# Substitutions in a minibinder against a DUF2325 protein

A leucine on one of the target's helices, with charged residues close by, sat at the center of the modelled site, where four hydrophobic side chains of the starting binder converged on it. The target was a DUF2325 domain-containing protein from Bacillaceae, and the binder was a helical minibinder of 83 residues. Every structure and binding outcome described here was computed rather than measured.

Target sequence: MCTIAIIGGSRESSIKKYVESRGVTILFHDGKMNRPSSKYRSMIRKADVVTLMIDALNHNSMKTARGIAKELKKPLVYTKGKGITLAIDLSLLEYEKQK

Starting binder: NNMSERQLRRKAERVLREAARAGPGGSPAALRVIRRAIREVKREHGGRITNEVVLLALFIIELARNSPGAKEIRRAAVDAVEQ

A model of the two together, with the target as the first chain:
């Protein structure tokens, strides 16, 4: 069972079925504000893969999330302006790569 | 050109059968078949990494999980998506 932390973008109601079909758990944060690192740390600690939707993140959120993921040795995936389903599939591929 | 998940899984099954005919699991001949199949689908999508390209690789990895050369097959599938 893979837990994917997705930071950035917006959650779409249509992805529930897709998430179920992949057998994954999604931890989601929209990444739109300067946030205390404790929120990102709690989320990233639970994750097997951290996915940053770079078109939706400000510089501070990107730097914070990346730094925490590196500290906790979590795989990072960066995606641009692509749909959430491709982000999920790319995260799963990264998870498989690390095995 | 949007294949269903069922069609992609069946394609992965065919690719693995062809790879097995080409050589033992993990051999250069078998890995060549796997890389070629993924790269052909990628080319059909204009060289872009799409859901179909990624899902084909994921199904190949899943189906080969308990087979000889599973680690090599995983590496080859990931590389073919990325390159």
């Amino acid at each position: 069972m893979c837990t994917i932390a997705i930071i950035g973008g917006s959650r779409e109601s249509s992805i529930k079925k897709y998430v179920e079909s992949r057998g994954v758990t999604i931890l989601f944060h929209d990444g739109k504000m300067n946030r205390p690192s404790s929120k990102y740390r709690s989320m990233i600690r639970k994750a097997d893969v951290v996915t940053l939707m770079i078109d939706a993140l400000n510089h501070n959120s990107m730097k914070t999330a990346r730094g925490i993921a590196k500290e906790l040795k979590k795989p990072l995936v960066y995606t641009k302006g692509k749909g959430i389903t491709l982000a999920i599939d790319l995260s799963l591929l990264e998870y498989e790569k690390q095995k | 050109n949007n294949m269903s998940e069922r069609q992609l899984r069946r394609k992965a099954e065919r690719v693995l059968r062809e790879a097995a005919r080409a050589g033992p699991g993990g051999s250069p001949a078998a890995l060549r078949v796997i890389r070629r199949a993924i790269r052909e689908v990628k080319r059909e999508h204009g060289g872009r990494i799409t859901n179909e390209v990624v899902l084909l690789a994921l199904f190949i990895i899943e189906l080969a999980r308990n087979s000889p050369g599973a680690k090599e097959i995983r590496r080859a599938a990931v590389d073919a998506v990325e390159q």

That leucine was L93, and its helix also presented L86, D89, L90, L92, E94, E96 and K97, just ahead of the terminal K99. The binder laid helices 3 and 4 against this surface, while E5 on its first helix reached R22 on another target helix. A script chose the substitutions, and each variant was compared with its parent, the best design up to that point.

## 1. R74S

The R74S substitution severely compromised predicted affinity for the target. In the parent, R74 on binder helix 4 lay against target E96 and K99 and hydrogen bonded to the backbone of both. The serine variant could not be placed reliably on the target, so its contacts were unknown. Serine was probably too short to reach the backbone carbonyls at the end of the target helix.

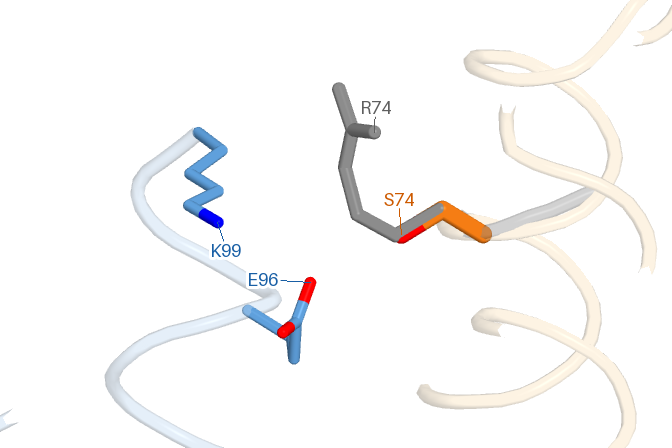
R74S laid onto the parent's pose near target E96 and K99, with the old side chain gray, the new one orange and target residues blue. In every panel, a dashed line is a polar contact in that particular model; the text goes by what most predictions agree on, which may be fewer bonds.

## 2. V54Q

All told, the V54Q variant was predicted to bind the target far more weakly. V54 on binder helix 3 had nestled against target D89, L90 and L93, and with glutamine no dependable binding arrangement emerged. A longer side chain ending in a polar amide likely suited the two leucines poorly, since they offered it no hydrogen bonding partner in their side chains.

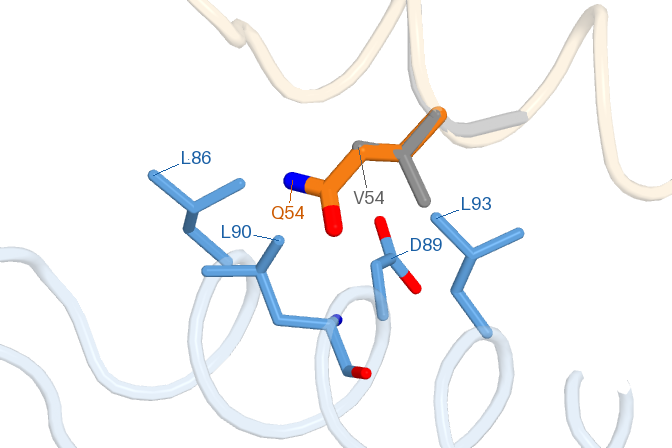
V54Q superimposed on the parent's pose, with target L86, D89, L90 and L93.

## 3. L58I

With L58I, modelled binding suffered badly. L58 on binder helix 3 had rested on target L92 and L93, whereas the variant's position on the target was uncertain. Isoleucine is just as hydrophobic but branches closer to the backbone, which suggested that shape mattered here. The starting design remained the parent.

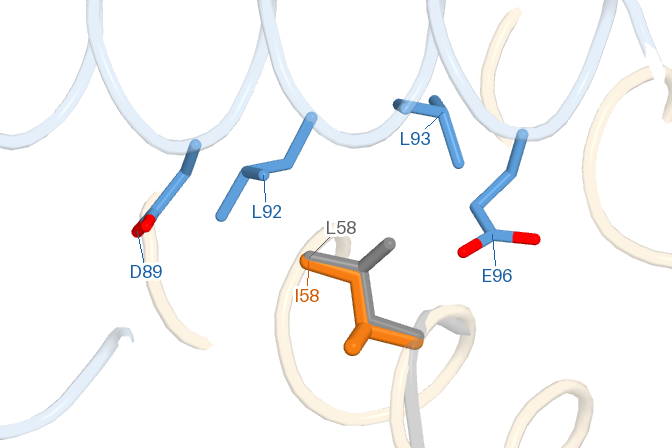
L58I overlaid on the parent's pose, with target D89, L92, L93 and E96.

## 4. E62R

Against the target, the E62R variant was predicted to perform better than the parent. E62 on binder helix 3 had made no lasting contact, but arginine formed a salt bridge with target E96. Replacing a negative charge with a long, positive side chain near that glutamate plausibly explained the gain. E62R was carried forward.

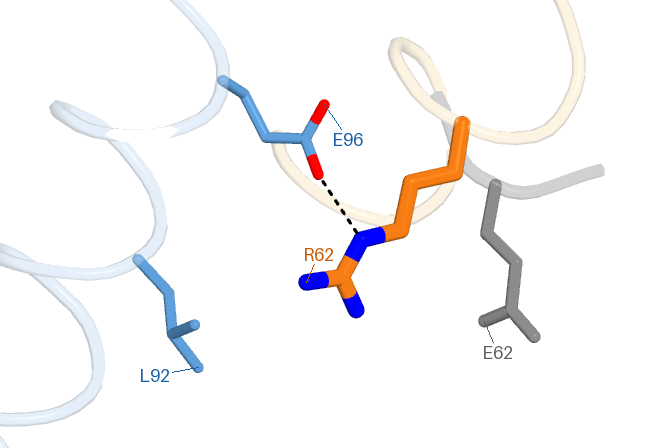
E62R beside target L92 and E96.

## 5. R62A+R74F

The R62A+R74F pair reduced predicted affinity for the target. Alanine at binder position 62 gave up the salt bridge with target E96. Phenylalanine at 74 leaned on target E96 and K97 but could not replace arginine's hydrogen bond to the K99 backbone, and binder I61 also lost contact with E96. Either missing polar interaction could have contributed, and the pair was not kept.

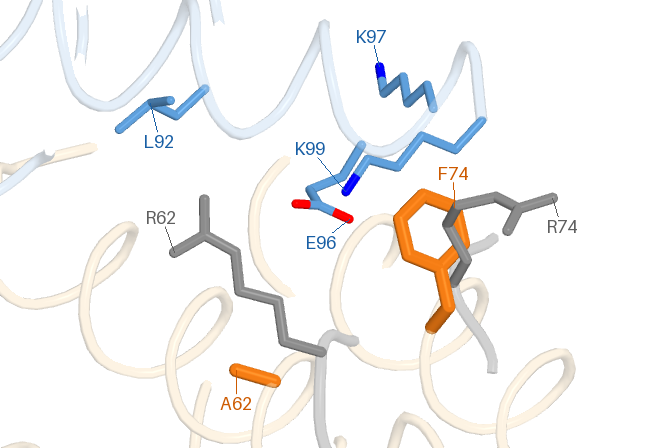
R62A+R74F with target L92, E96, K97 and K99.

## 6. I49R+N51R

Overall, the I49R+N51R variant bound the target more strongly in the prediction. I49, in a binder loop, had only grazed target L86 and L90. Arginine there lay against L90 and hydrogen bonded to the backbone of Y78, on a target strand. On binder helix 3, N51 had contacted target L86 and hydrogen bonded to Y18, D89 and the T85 backbone, whereas R51 merely brushed L86.

Elsewhere, target D89 gained contact with binder L58 and lost it with L55, while binder V54 and V78 came away from target L93. The new bond to the strand may have outweighed the losses at 51, although neither substitution was tried alone. Both joined E62R in the new parent.

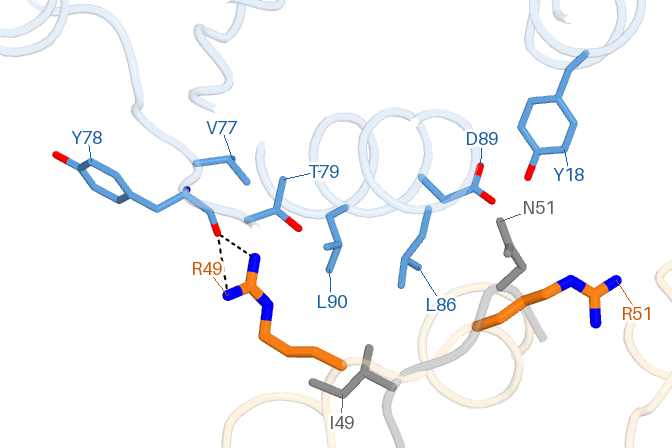
I49R+N51R among target Y18, V77, Y78, T79, L86, D89 and L90.

## 7. R74F

On the matter of R74F, computed binding suffered greatly. Binder R74 had contacted target E96 and K99 and donated a hydrogen bond to the E96 backbone, but phenylalanine only skimmed E96. Binder E82 also lost its salt bridge with target K97, and a new hydrogen bond from binder R62 to the backbone of target R22 did not compensate. Bulk apparently could not replace arginine's combination of reach and hydrogen bonding.

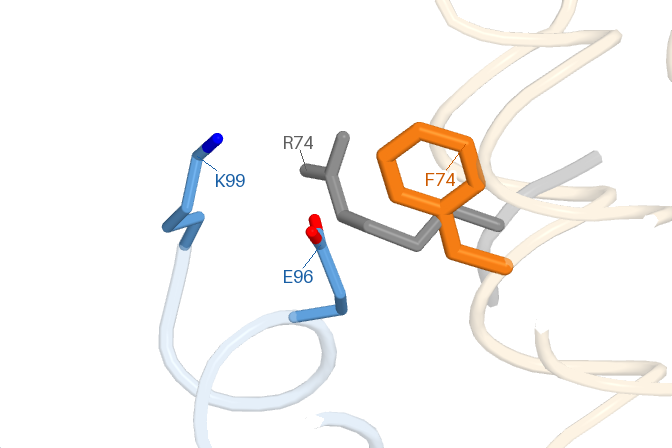
R74F next to target E96 and K99.

## 8. R49M

The R49M variant performed worse than the parent in the modelled complex. Methionine in the binder loop made only glancing contact with target L90 and L93, where arginine had rested on L90 and bonded to the Y78 backbone. Methionine is long and flexible but has no side-chain donor, so the result pointed to arginine's polar tip as useful here.

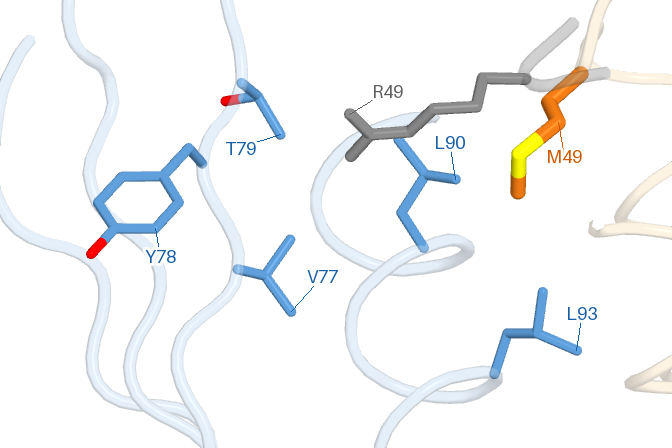
R49M with target V77, Y78, T79, L90 and L93.

## 9. E5Q+V54P

The E5Q+V54P substitutions sharply lowered predicted affinity. At binder position 5, the salt bridge with target R22 became a hydrogen bond from a neutral amide. Proline at 54 kept contact with target L90 but not D89, and binder R49 slipped off L90. Proline may have distorted helix 3, though its effect could not be separated from the loss of charge.

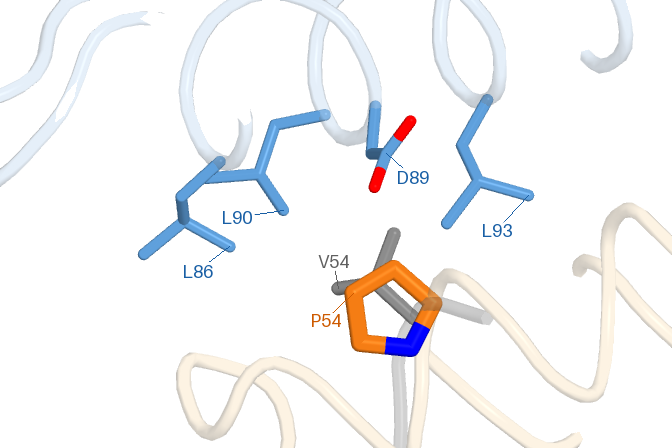
V54P facing target L86, D89, L90 and L93.

## 10. V81L

All told, the V81L variant was expected to bind the target more weakly. Both residues at this position on binder helix 4 contacted target L93, but with leucine present, binder L58 no longer did. Binder E82 also lost its packing against target K97. New contacts from binder L55 to target D89 and from binder R62 to the target R22 backbone did not offset this. The larger side chain may have crowded the cluster around L93.

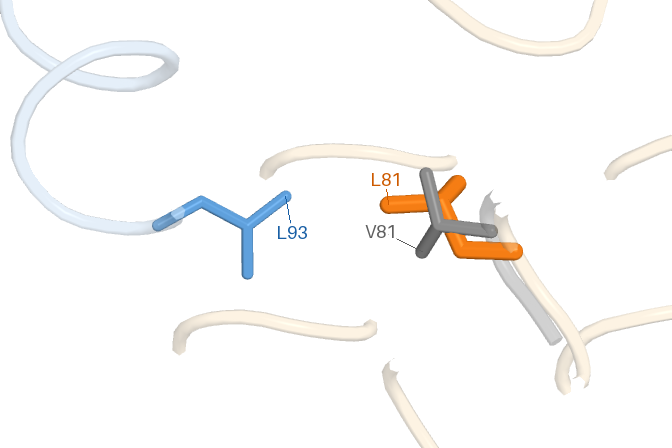
V81L against target L93.

## 11. R49Y+E82Q

With R49Y+E82Q, predicted binding fell steeply. Tyrosine in the binder loop stayed against target L90 but made no bond to the Y78 backbone. On binder helix 4, glutamine removed a close approach between the negative charges of E82 and target E94, and it still touched target K97, but the salt bridge to that lysine was gone. The lost polar interactions together probably cost more than any relief of repulsion returned.

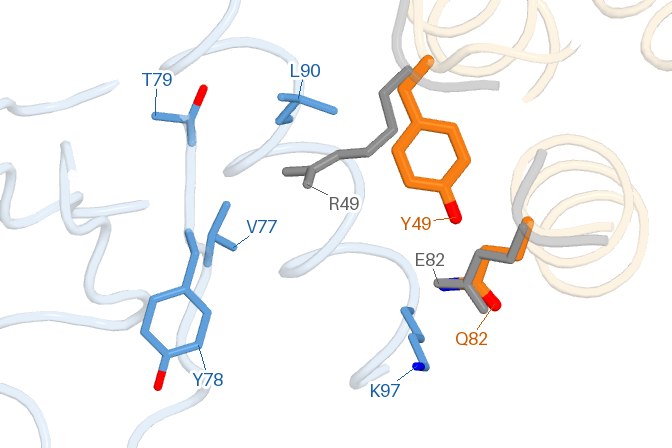
R49Y+E82Q with target V77, Y78, T79, L90 and K97.

## 12. R51I+V54F

Against the target, the R51I+V54F variant was computed to perform far worse than the parent. On binder helix 3, R51 had scarcely reached target L86, while V54 had sat against D89 and L90. The variant gave no trustworthy bound structure. An aromatic ring too large for valine's space was a plausible cause, but a contribution from R51I could not be excluded.

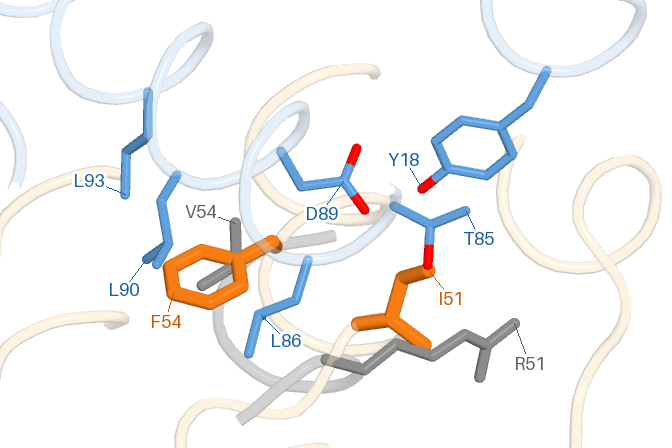
R51I+V54F with target Y18, T85, L86, D89, L90 and L93.

## 13. V78W

The V78W substitution compromised modelled affinity for the target. V78 on binder helix 4 had contacted target K97, and tryptophan reached both K97 and L93. However, binder L58 parted from L93, and binder E82 no longer pressed against K97. As with V81L, extra bulk on helix 4 seemed to come at the expense of its neighbors' packing.

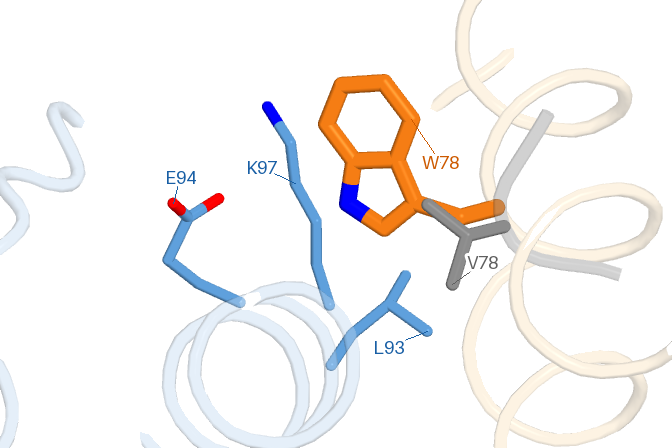
V78W near target L93, E94 and K97.

## 14. E5D

On balance, the E5D variant was predicted to bind the target more weakly. Aspartate on binder helix 1 preserved the salt bridge with target R22, yet binder R49 lost its hydrogen bond to the target Y78 backbone. The local contact did not explain the decline. The shorter side chain may have required a shift of the binder that was felt at the loop.

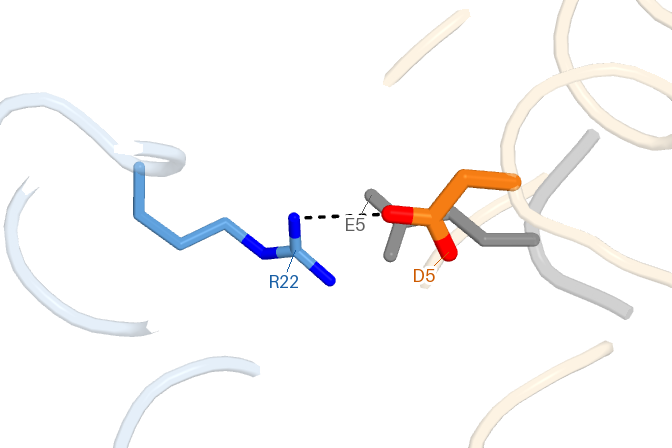
E5D opposite target R22.

## 15. A57V+R74Q

In the case of A57V+R74Q, computed binding suffered. Alanine and valine at position 57 on binder helix 3 both made only marginal contact with target L93. Glutamine at 74 retained the hydrogen bond to the target E96 backbone but lost arginine's packing along E96 and K99. The bond from binder R49 to target Y78 and the packing of binder E82 on target K97 also disappeared. A hydrogen bond alone may have been insufficient at 74, although A57V could have shared responsibility.

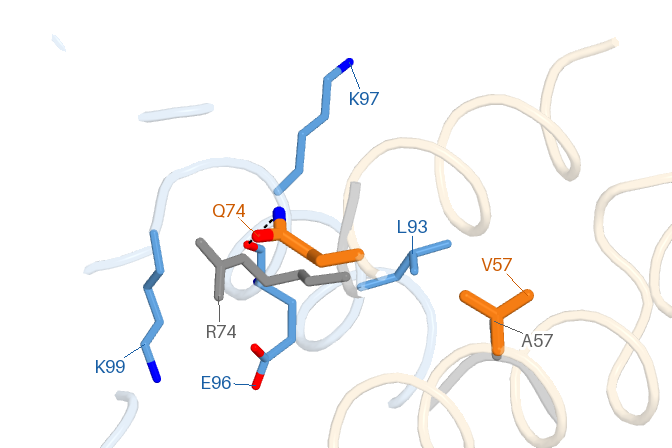
A57V+R74Q with target L93, E96, K97 and K99.

## 16. V54N

The V54N variant was predicted to perform much worse than the parent. Asparagine on binder helix 3 contacted target L93 instead of D89 and L90. Binder R49 lost its hold on both target Y78 and L90, and binder V81 lost target L93. Because asparagine is close to valine in size, its polarity or its weaker tendency to form helices likely unsettled the interface.

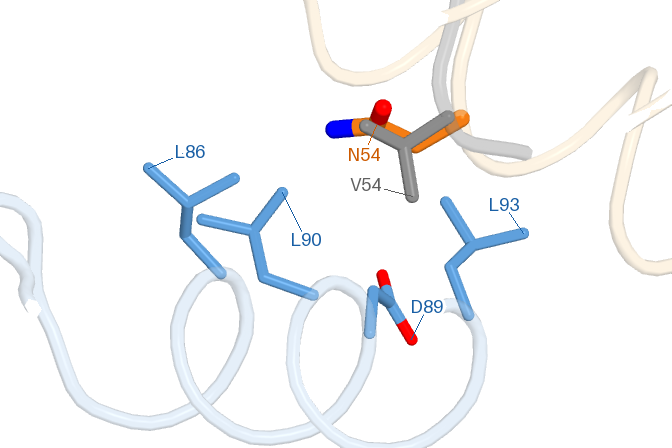
V54N among target L86, D89, L90 and L93.

## The resulting design and what the predictions favored

The best design was the sixth variant, carrying I49R+N51R+E62R. Its predicted binding was far better than that of the starting design, and its interface was modelled with confidence.

Final binder: NNMSERQLRRKAERVLREAARAGPGGSPAALRVIRRAIREVKREHGGRRTREVVLLALFIIRLARNSPGAKEIRRAAVDAVEQ

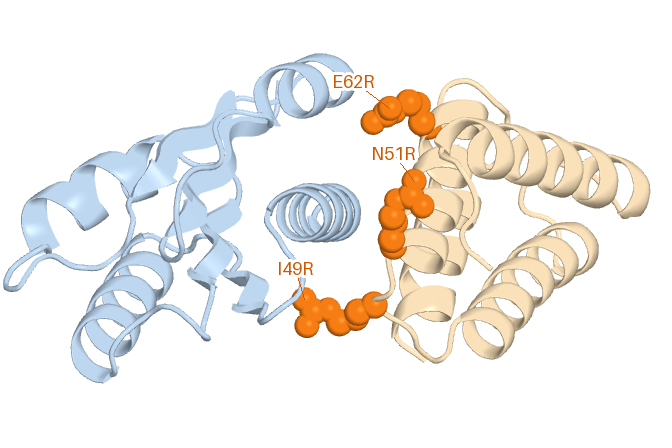
The whole final complex, with the target pale blue, the binder pale orange and the side chains that differ from the start as orange spheres.

The predictions favored a closely fitted hydrophobic center over target L90, L92 and L93, with valine at binder position 54, leucine at 58 and valine at 81. Binder I61 and V78 extended this patch onto target E96 and K97. Polar amides at 54, altered branching at 58 and added bulk at 78 or 81 were all disfavored, as were the paired variants that placed proline or phenylalanine at 54.

Around that center, the predictions favored long, charged side chains. Binder arginines at 49 and 74 combined packing with hydrogen bonds to the target backbone, at Y78 and E96 respectively, and binder glutamates at 5 and 82 paired with target R22 and K97. Arginine was also preferred to glutamate at 62, although its salt bridge with target E96 was not among the final design's steady contacts, and the contribution of binder R51 remained unresolved. The changes to avoid, by these predictions, were those that shortened or neutralized the outer contacts or overfilled the space around target L93.